Student: Which surface of the target does the binder cover, and what are the starting sequences?

Tutor: The site in question spans helices and adjoining loops of an archaeal protein with an ArnR1-like winged helix-turn-helix domain. All structures and binding outcomes here are computed, not measured.

Student: The target is MLMSKMGEATDRILESLNEFENLTLKEVMKKVPLANKEVLDFMETSGLIEQKEGKARITELGVELLKVEH

The starting binder, a nanobody numbered sequentially along its chain, is QVQLVETGGGLVQAGGSLRLSCVASGGTFSIMLAGWFRQAPGKERDFVAGIWWNRDFTYYQDSVKGRFTISRDNAKNTVYLQMNSLKPEDTAVYYCKALITTADNPDTVNGVWGRGTLVTVSS

This is the structural model for those sequences.
Amino acid sequence: MLMSKMGEATDRILESLNEFENLTLKEVMKKVPLANKEVLDFMETSGLIEQKEGKARITELGVELLKVEH
Amino acid sequence: QVQLVETGGGLVQAGGSLRLSCVASGGTFSIMLAGWFRQAPGKERDFVAGIWWNRDFTYYQDSVKGRFTISRDNAKNTVYLQMNSLKPEDTAVYYCKALITTADNPDTVNGVWGRGTLVTVSS
């Protein structure tokens, strides 16, 4: 089963924030080209990340999501 | 332009059930992530449930776990929210949101909101 590039993009955003903690949007976009403000904002309102002072970090819920097999 | 339309809201007694539908239409697009949000009077819009479109992973706000189920039908570009064991505190306008890309702008992810559907749960 092929996963879509966009499903993988949200996984890669969470993986990046789990590894590098406190990345800016620009830094996230270098790692995940499909990332943008709308993607990060949706992930934040969903409780998967937090944004503060121009930087994003993964939440406990986001870490739990990474542990779920896909 | 892609539009989301919610249906299925209404008045229901506490303990009852409703099924919400959100249909996406308008051109050629791919859905990345979709979810349901709700806004009670005087409160901010809160996340309810989300689904990743290309894999069967769902996630829920703690207050609705076990009572609500999000699902999708790819052929109809439709997201559902089955709401069981409804409580008065579930009263809100429910909104569907999707992150999409379009064929003519595939490098840009856009968020699209529906207009909302009112759910009223009476005691």
């Amino acid at each position: 089963m092929l996963m879509s590039k966009m499903g993988e993009a949200t996984d890669r955003i969470l993986e990046s924030l789990n590894e590098f903690e406190n990345l800016t949007l620009k830094e996230v976009m270098k790692k995940v080209p499909l990332a943008n403000k709308e993607v990060l904002d949706f992930m934040e309102t969903s409780g998967l990340i937090e944004q503060k002072e121009g930087k994003a970090r993964i939440t406990e819920l986001g870490v739990e999501l990474l542990k779920v097999e896909h | 332009q892609v539009q989301l339309v919610e249906t299925g809201g209404g008045l229901v007694q506490a303990g009852g059930s409703l099924r919400l539908s959100c249909v996406a239409s308008g051109g050629t697009f791919s859905i990345m992530l979709a979810g349901w949000f709700r806004q009670a009077p005087g409160k901010e819009r809160d996340f309810v449930a989300g689904i990743w479109w290309n894999r069967d992973f769902t996630y829920y706000q703690d207050s609705v776990k076990g009572r609500f189920t999000i699902s999708r039908d790819n052929a109809k570009n439709t997201v559902y929210l089955q709401m069981n064991s409804l409580k008065p505190e579930d009263t809100a306008v429910y909104y569907c949101k999707a992150l999409i890309t379009t064929a003519d702008n595939p490098d840009t992810v856009n968020g699209v909101w529906g207009r909302g559907t009112l759910v009223t749960v009476s005691s």

In the opening round, how does the M32D variant bind compared with the start?

Tutor: More tightly, by prediction, so it becomes the working design. The start has no reliable pose, whereas Asp32 in CDR1 now rests against the target's Met6. That contact alone hardly explains the gain.

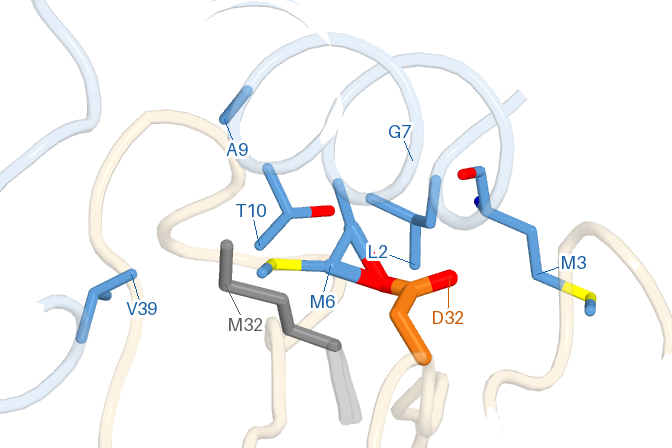
M32D near target Met6, Gly7 and Thr10, with the old side chain gray, the new one orange and target residues blue. In every panel, a dashed line is a polar contact in that particular model; the description keeps to bonds found in a majority of the models.

Student: What is your best estimate for N54H+K97Y+V109Y?

Tutor: Binding weakens, by this estimate, and no dependable pose remains. Previously, Asn54 in CDR2 touches target Gly7, while in CDR3, Lys97 forms a salt bridge with target Glu38 and Val109 packs against target Met6 and Val39. Lost charge or added bulk could be responsible.

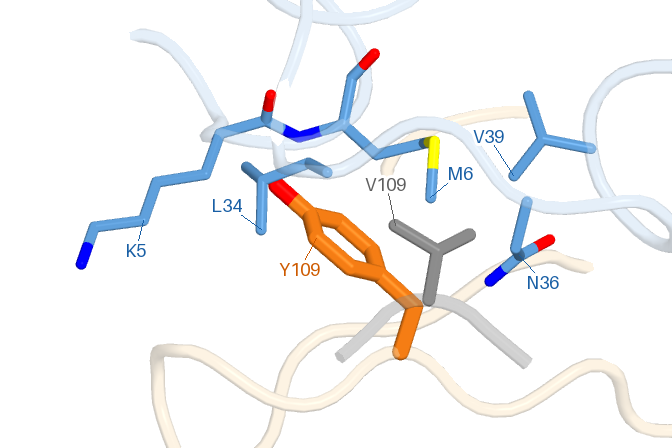
V109Y near target Met6, Asn36 and Val39.

Student: Would L99N make a stronger or weaker candidate?

Tutor: Weaker, the prediction suggests, with the pose uncertain. Leu99 in CDR3 lies against the target's Met6, Val39 and Phe42, an oily patch that probably suits a polar amide poorly.

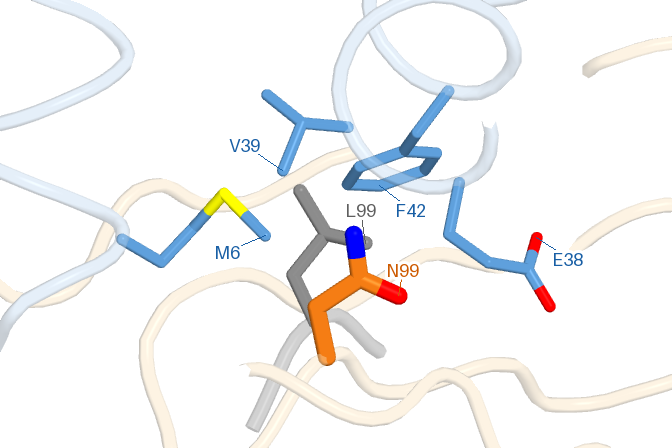
L99N near target Met6, Val39 and Phe42.

Student: How would binding shift with G111A?

Tutor: Predicted binding barely shifts, so Gly111 stays. This CDR3 glycine's backbone hydrogen bond to target Glu38 fades to a glancing contact with alanine. Binder Asn54 gains a bond to target Gly7's backbone, perhaps compensating.

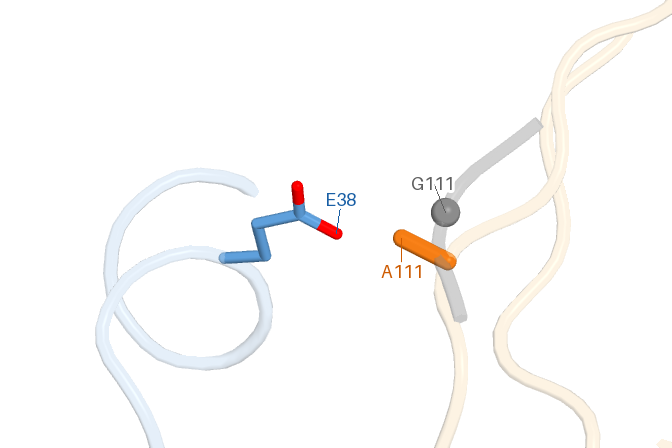
G111A beside target Glu38.

Student: True or false: W52Y+T101S+N110S would cost some binding.

Tutor: False; predicted binding improves, and all three carry forward. In CDR2, Tyr52 keeps tryptophan's packing against target Thr10 and Leu65, gives up Leu48, and adds a hydrogen bond to Asp11. Binder Leu33 picks up target Leu48, while the CDR3 serines only graze the target. The new bond is a plausible contributor, but these mutations are not separated.

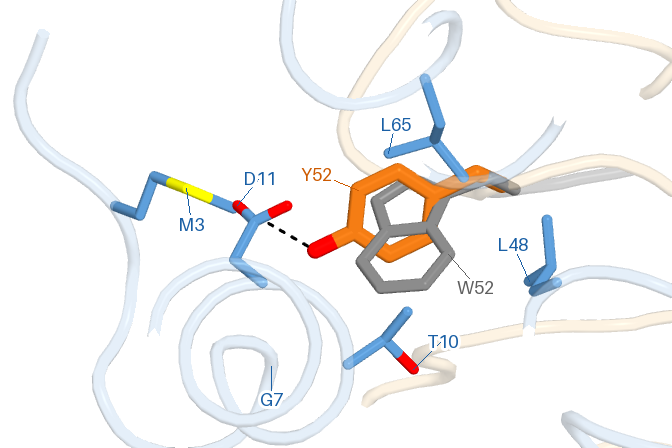
W52Y near target Thr10, Asp11 and Leu65.

Student: How does N54A+R55G+G111I compare with the working design?

Tutor: It is predicted to bind far more weakly, with no settled pose. Arg55 in CDR2 ordinarily pairs with target Asp11 and hydrogen-bonds to the backbone of Leu65, Leu66 and Val68, which needs a reach that glycine lacks. Binder Asn54 and Gly111 also had hydrogen bonds, so the blame may be shared.

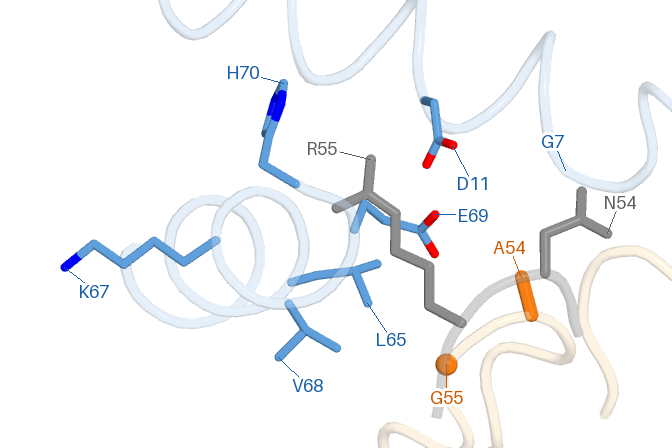
R55G and N54A near target Gly7, Asp11 and Val68.

Student: Does D32F+Y52L+S110N strengthen, weaken or preserve binding?

Tutor: It weakens it greatly, by this estimate, leaving the pose unresolved. In the working design, Asp32 hydrogen-bonds to target Ala9 and Thr10, and Tyr52 to target Asp11. Hydrocarbon side chains cannot replace those bonds, a likelier cause than altering the peripheral Ser110.

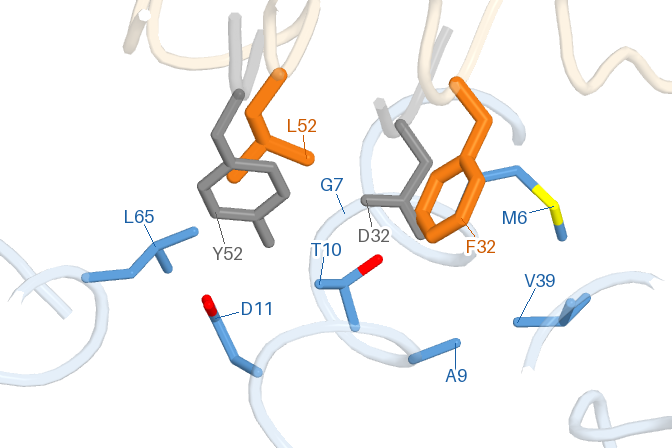
D32F and Y52L near target Ala9, Thr10 and Asp11.

Student: Is S101I a stronger or weaker candidate?

Tutor: Much stronger, as modelled, and it becomes the working design. Serine only skims target Met6 and Gly7, while isoleucine packs against Met6, plausibly a better hydrophobic match. Binder Tyr59 also gains a hydrogen bond to target Ser46, and binder Lys97 regains its bridge to target Glu38, though Gly111 loses its bond there.

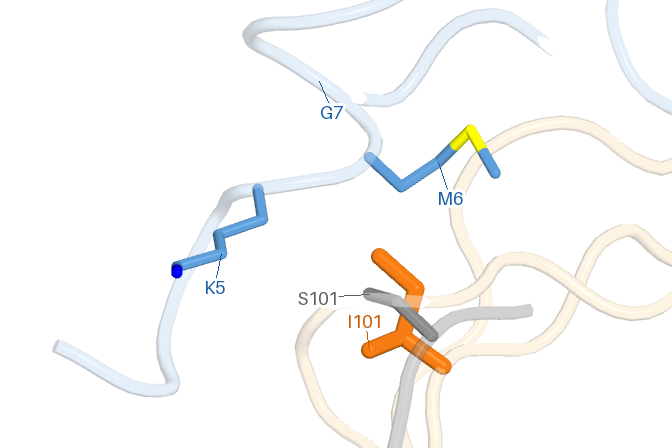
S101I near target Met6 and Gly7.

Student: How would binding shift with I101V+S110N?

Tutor: It is expected to strengthen, so both are kept, restoring the original Asn110. Val101 only brushes target Met6 and Gly7, and Asn110 brushes target Glu38 where serine had no steady partner. Such faint contacts do not explain the gain.

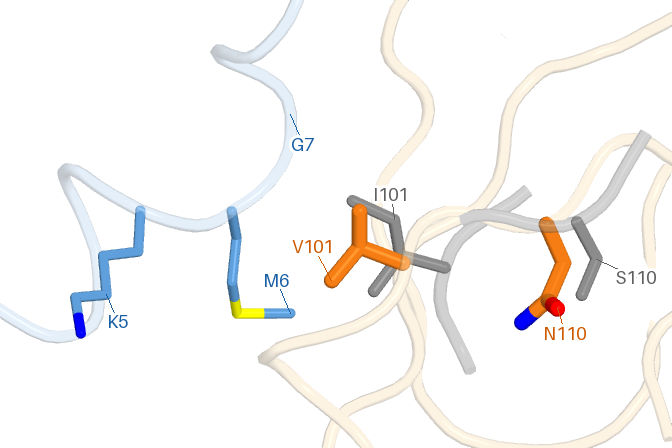
I101V and S110N, with target Lys5, Met6 and Gly7.

Student: True or false: Y52I would cost some binding.

Tutor: True, in the prediction, so tyrosine stays. Isoleucine still packs against target Thr10 and Leu65 but loses the hydrogen bonds to Asp11, and binder Arg55 lets go of target Leu66. Hydrophobic packing alone seems to supply only part of what tyrosine offers.

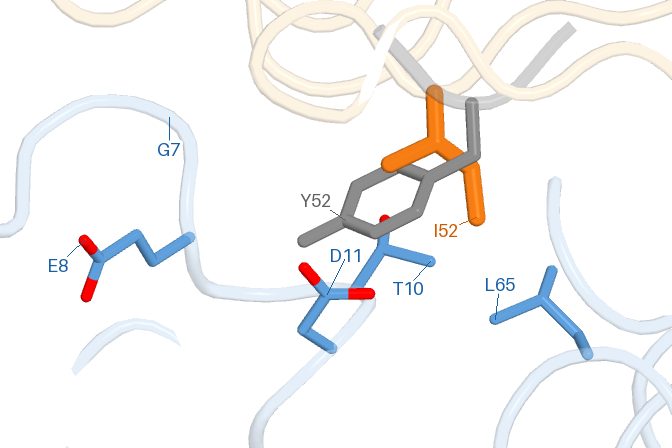
Y52I near target Thr10, Asp11 and Leu65.

Student: How does the I31Y variant compare?

Tutor: Its computed binding is weaker. Ile31 in CDR1 hardly reaches target Gly7, and tyrosine finds no lasting contact. The effect may be indirect, since neighbouring Asp32 loses its bonds to the backbone of target Ala9 and Thr10.

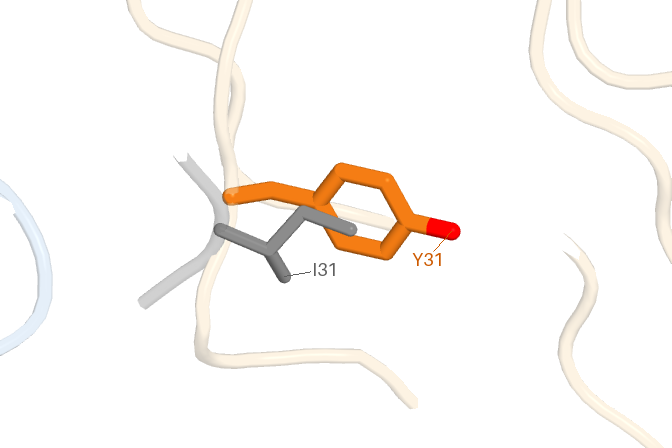
I31Y, with no target residue close enough to draw.

Student: What is your estimate for D32F alone?

Tutor: Binding weakens sharply, by this estimate. Asp32 hydrogen-bonds to the backbone of target Glu8, Ala9 and Thr10, and to Thr10's side chain. A helix begins here, and its exposed backbone amides typically welcome a carboxylate. Phenylalanine cannot satisfy them and merely leans on target Met6.

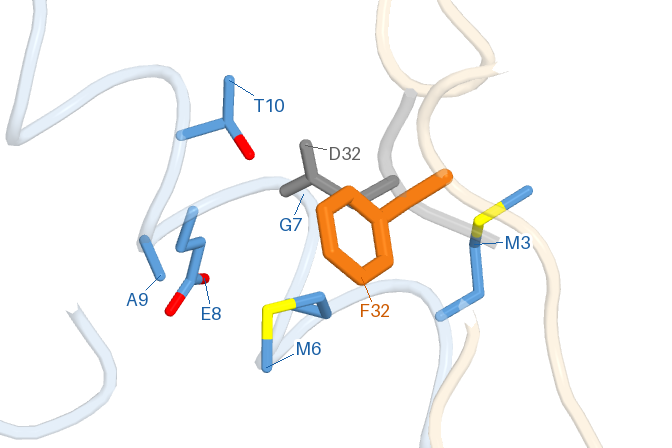
D32F near target Met6, Glu8, Ala9 and Thr10.

Student: Would F57A+L99P+V109L be a stronger or weaker candidate?

Tutor: Far weaker, the prediction says, and the pose moves. Phe57 in CDR2 covers target Leu61, Glu64, Leu65 and Val68; alanine reaches only Val68. Pro99 loses target Glu38 and Val39, and Leu109 lacks valine's backbone bond to target Asn36. Any of these could contribute.

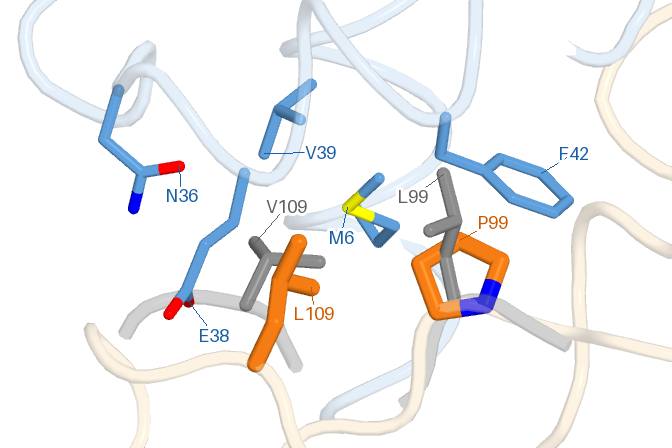
V109L and L99P near target Asn36, Val39 and Phe42, with the earlier binder laid onto the variant's pose.

Student: How would binding shift with K97Y alone?

Tutor: It would likely weaken a great deal, going by the model. Tyrosine retains the packing against target Phe42 but cannot form lysine's salt bridge to Glu38, suggesting that the positive charge matters.

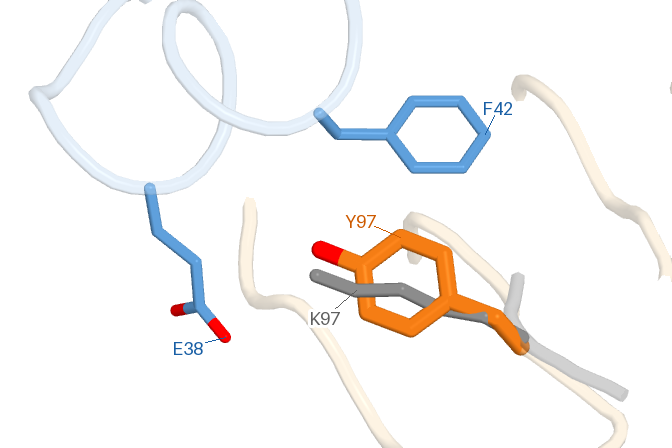
K97Y beside target Glu38 and Phe42.

Student: True or false: L99N+V109N would cost some binding.

Tutor: True; the predicted loss is large, and no trustworthy pose emerges. Leu99 and Val109 together cover target Leu34, Val39 and Phe42. Burying amides against these nonpolar side chains is probably costly, consistent with L99N alone.

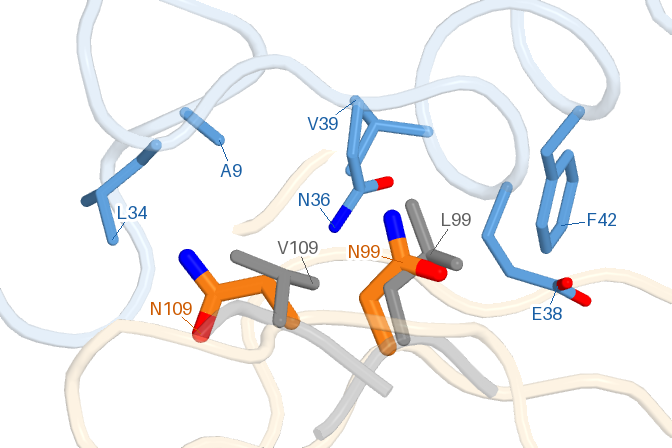
V109N and L99N near target Leu34, Val39 and Phe42, with the variant laid onto the earlier pose.

Student: How does F57Y+Y59T+V109Q compare?

Tutor: It binds far more weakly in the prediction. Gln109 keeps valine's contacts, and Tyr57 loses only target Glu64. Thr59 in CDR2, however, loses tyrosine's hydrogen bond to target Ser46 and its packing against Leu48. That shortened reach is a reasonable suspect, though it is not isolated.

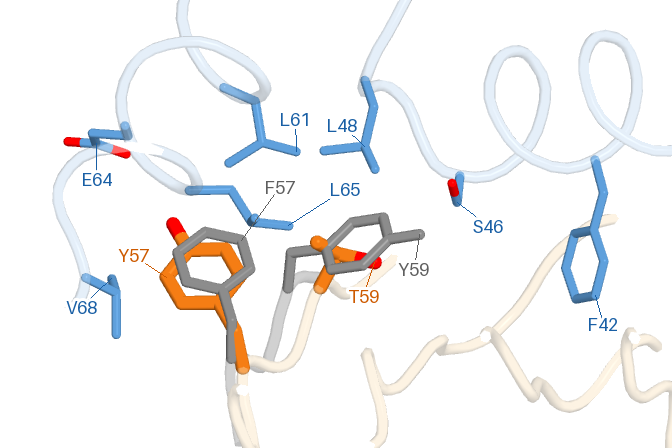
F57Y and Y59T near target Ser46, Leu48, Leu61 and Glu64.

Student: What is your estimate for D32E+A34L+L99F?

Tutor: Binding weakens greatly, by this estimate. Glu32 keeps the charge but bonds to target Ser4 instead of the helix start, perhaps because it is too long. Binder Leu34 in CDR1, like alanine, scarcely meets target Phe42, while Phe99 keeps leucine's contacts and adds target Met6. The individual effects remain uncertain.

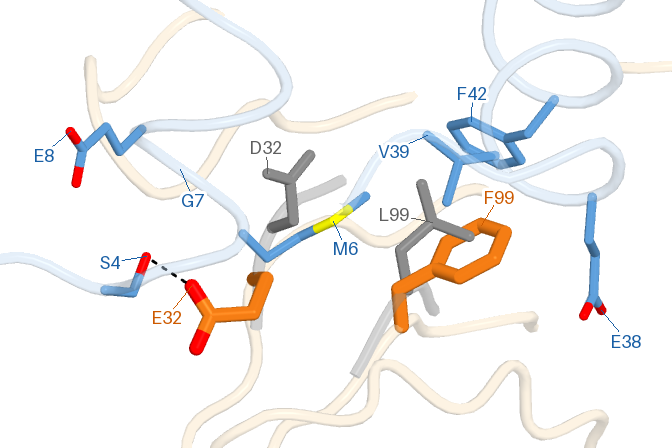
D32E and L99F near target Ser4, Met6 and Phe42.

Student: On the present working design, is G111A a stronger or weaker candidate?

Tutor: Weaker, as computed, unlike its earlier neutral result. Either residue only grazes target Glu38, but with alanine, binder Lys97 loses its salt bridge there and binder Leu33 leaves target Thr10. Binder Arg55 gains a bridge to target Glu15, apparently without making up the loss.

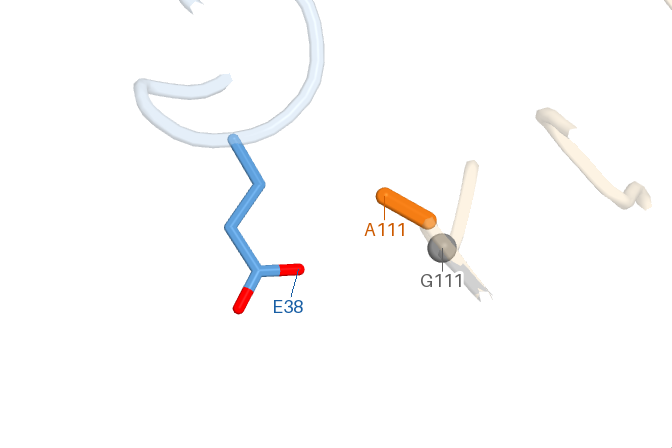
G111A next to target Glu38.

Student: Which design comes out best overall?

Tutor: The one from the I101V+S110N round, whose net mutations are M32D+W52Y+T101V. It has a confidently modelled interface and is predicted to bind far better than the start. Its sequence is QVQLVETGGGLVQAGGSLRLSCVASGGTFSIDLAGWFRQAPGKERDFVAGIYWNRDFTYYQDSVKGRFTISRDNAKNTVYLQMNSLKPEDTAVYYCKALIVTADNPDTVNGVWGRGTLVTVSS

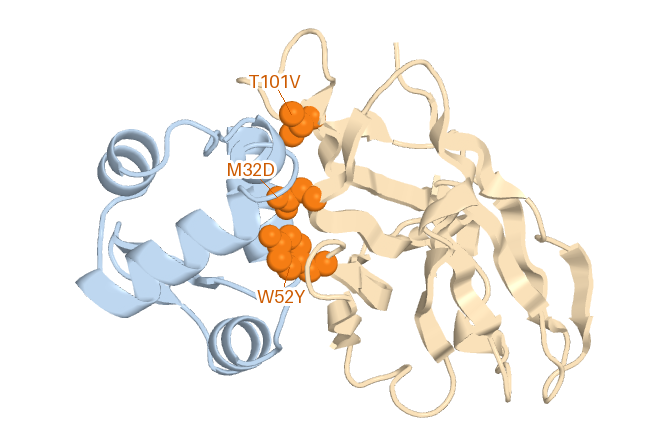
The final complex, with the target pale blue, the binder pale orange and side chains differing from the start as orange spheres.

Student: What does this target want from a binder?

Tutor: The predictions favor precisely placed polar groups around a hydrophobic centre. Single mutations support binder Asp32 at the target's helix start, Tyr52 bonding to target Asp11, Lys97 pairing with target Glu38, and nonpolar Leu99 on target Val39 and Phe42. At binder position 101, isoleucine beats serine near target Met6, and valine does well alongside Asn110.

With less direct evidence, they favor keeping binder Arg55 against target Asp11, Phe57 over the target's Leu61 helix, Tyr59 reaching target Ser46, and Val109 against target Leu34 and Val39. Binder Leu33, never mutated, also packs against target Phe42, Met43 and Leu48.

They disfavor trading the polar anchors for hydrophobic bulk, putting asparagine at binder position 99, and enlarging binder Ile31 or Gly111, where small contacts can hide effects on other residues.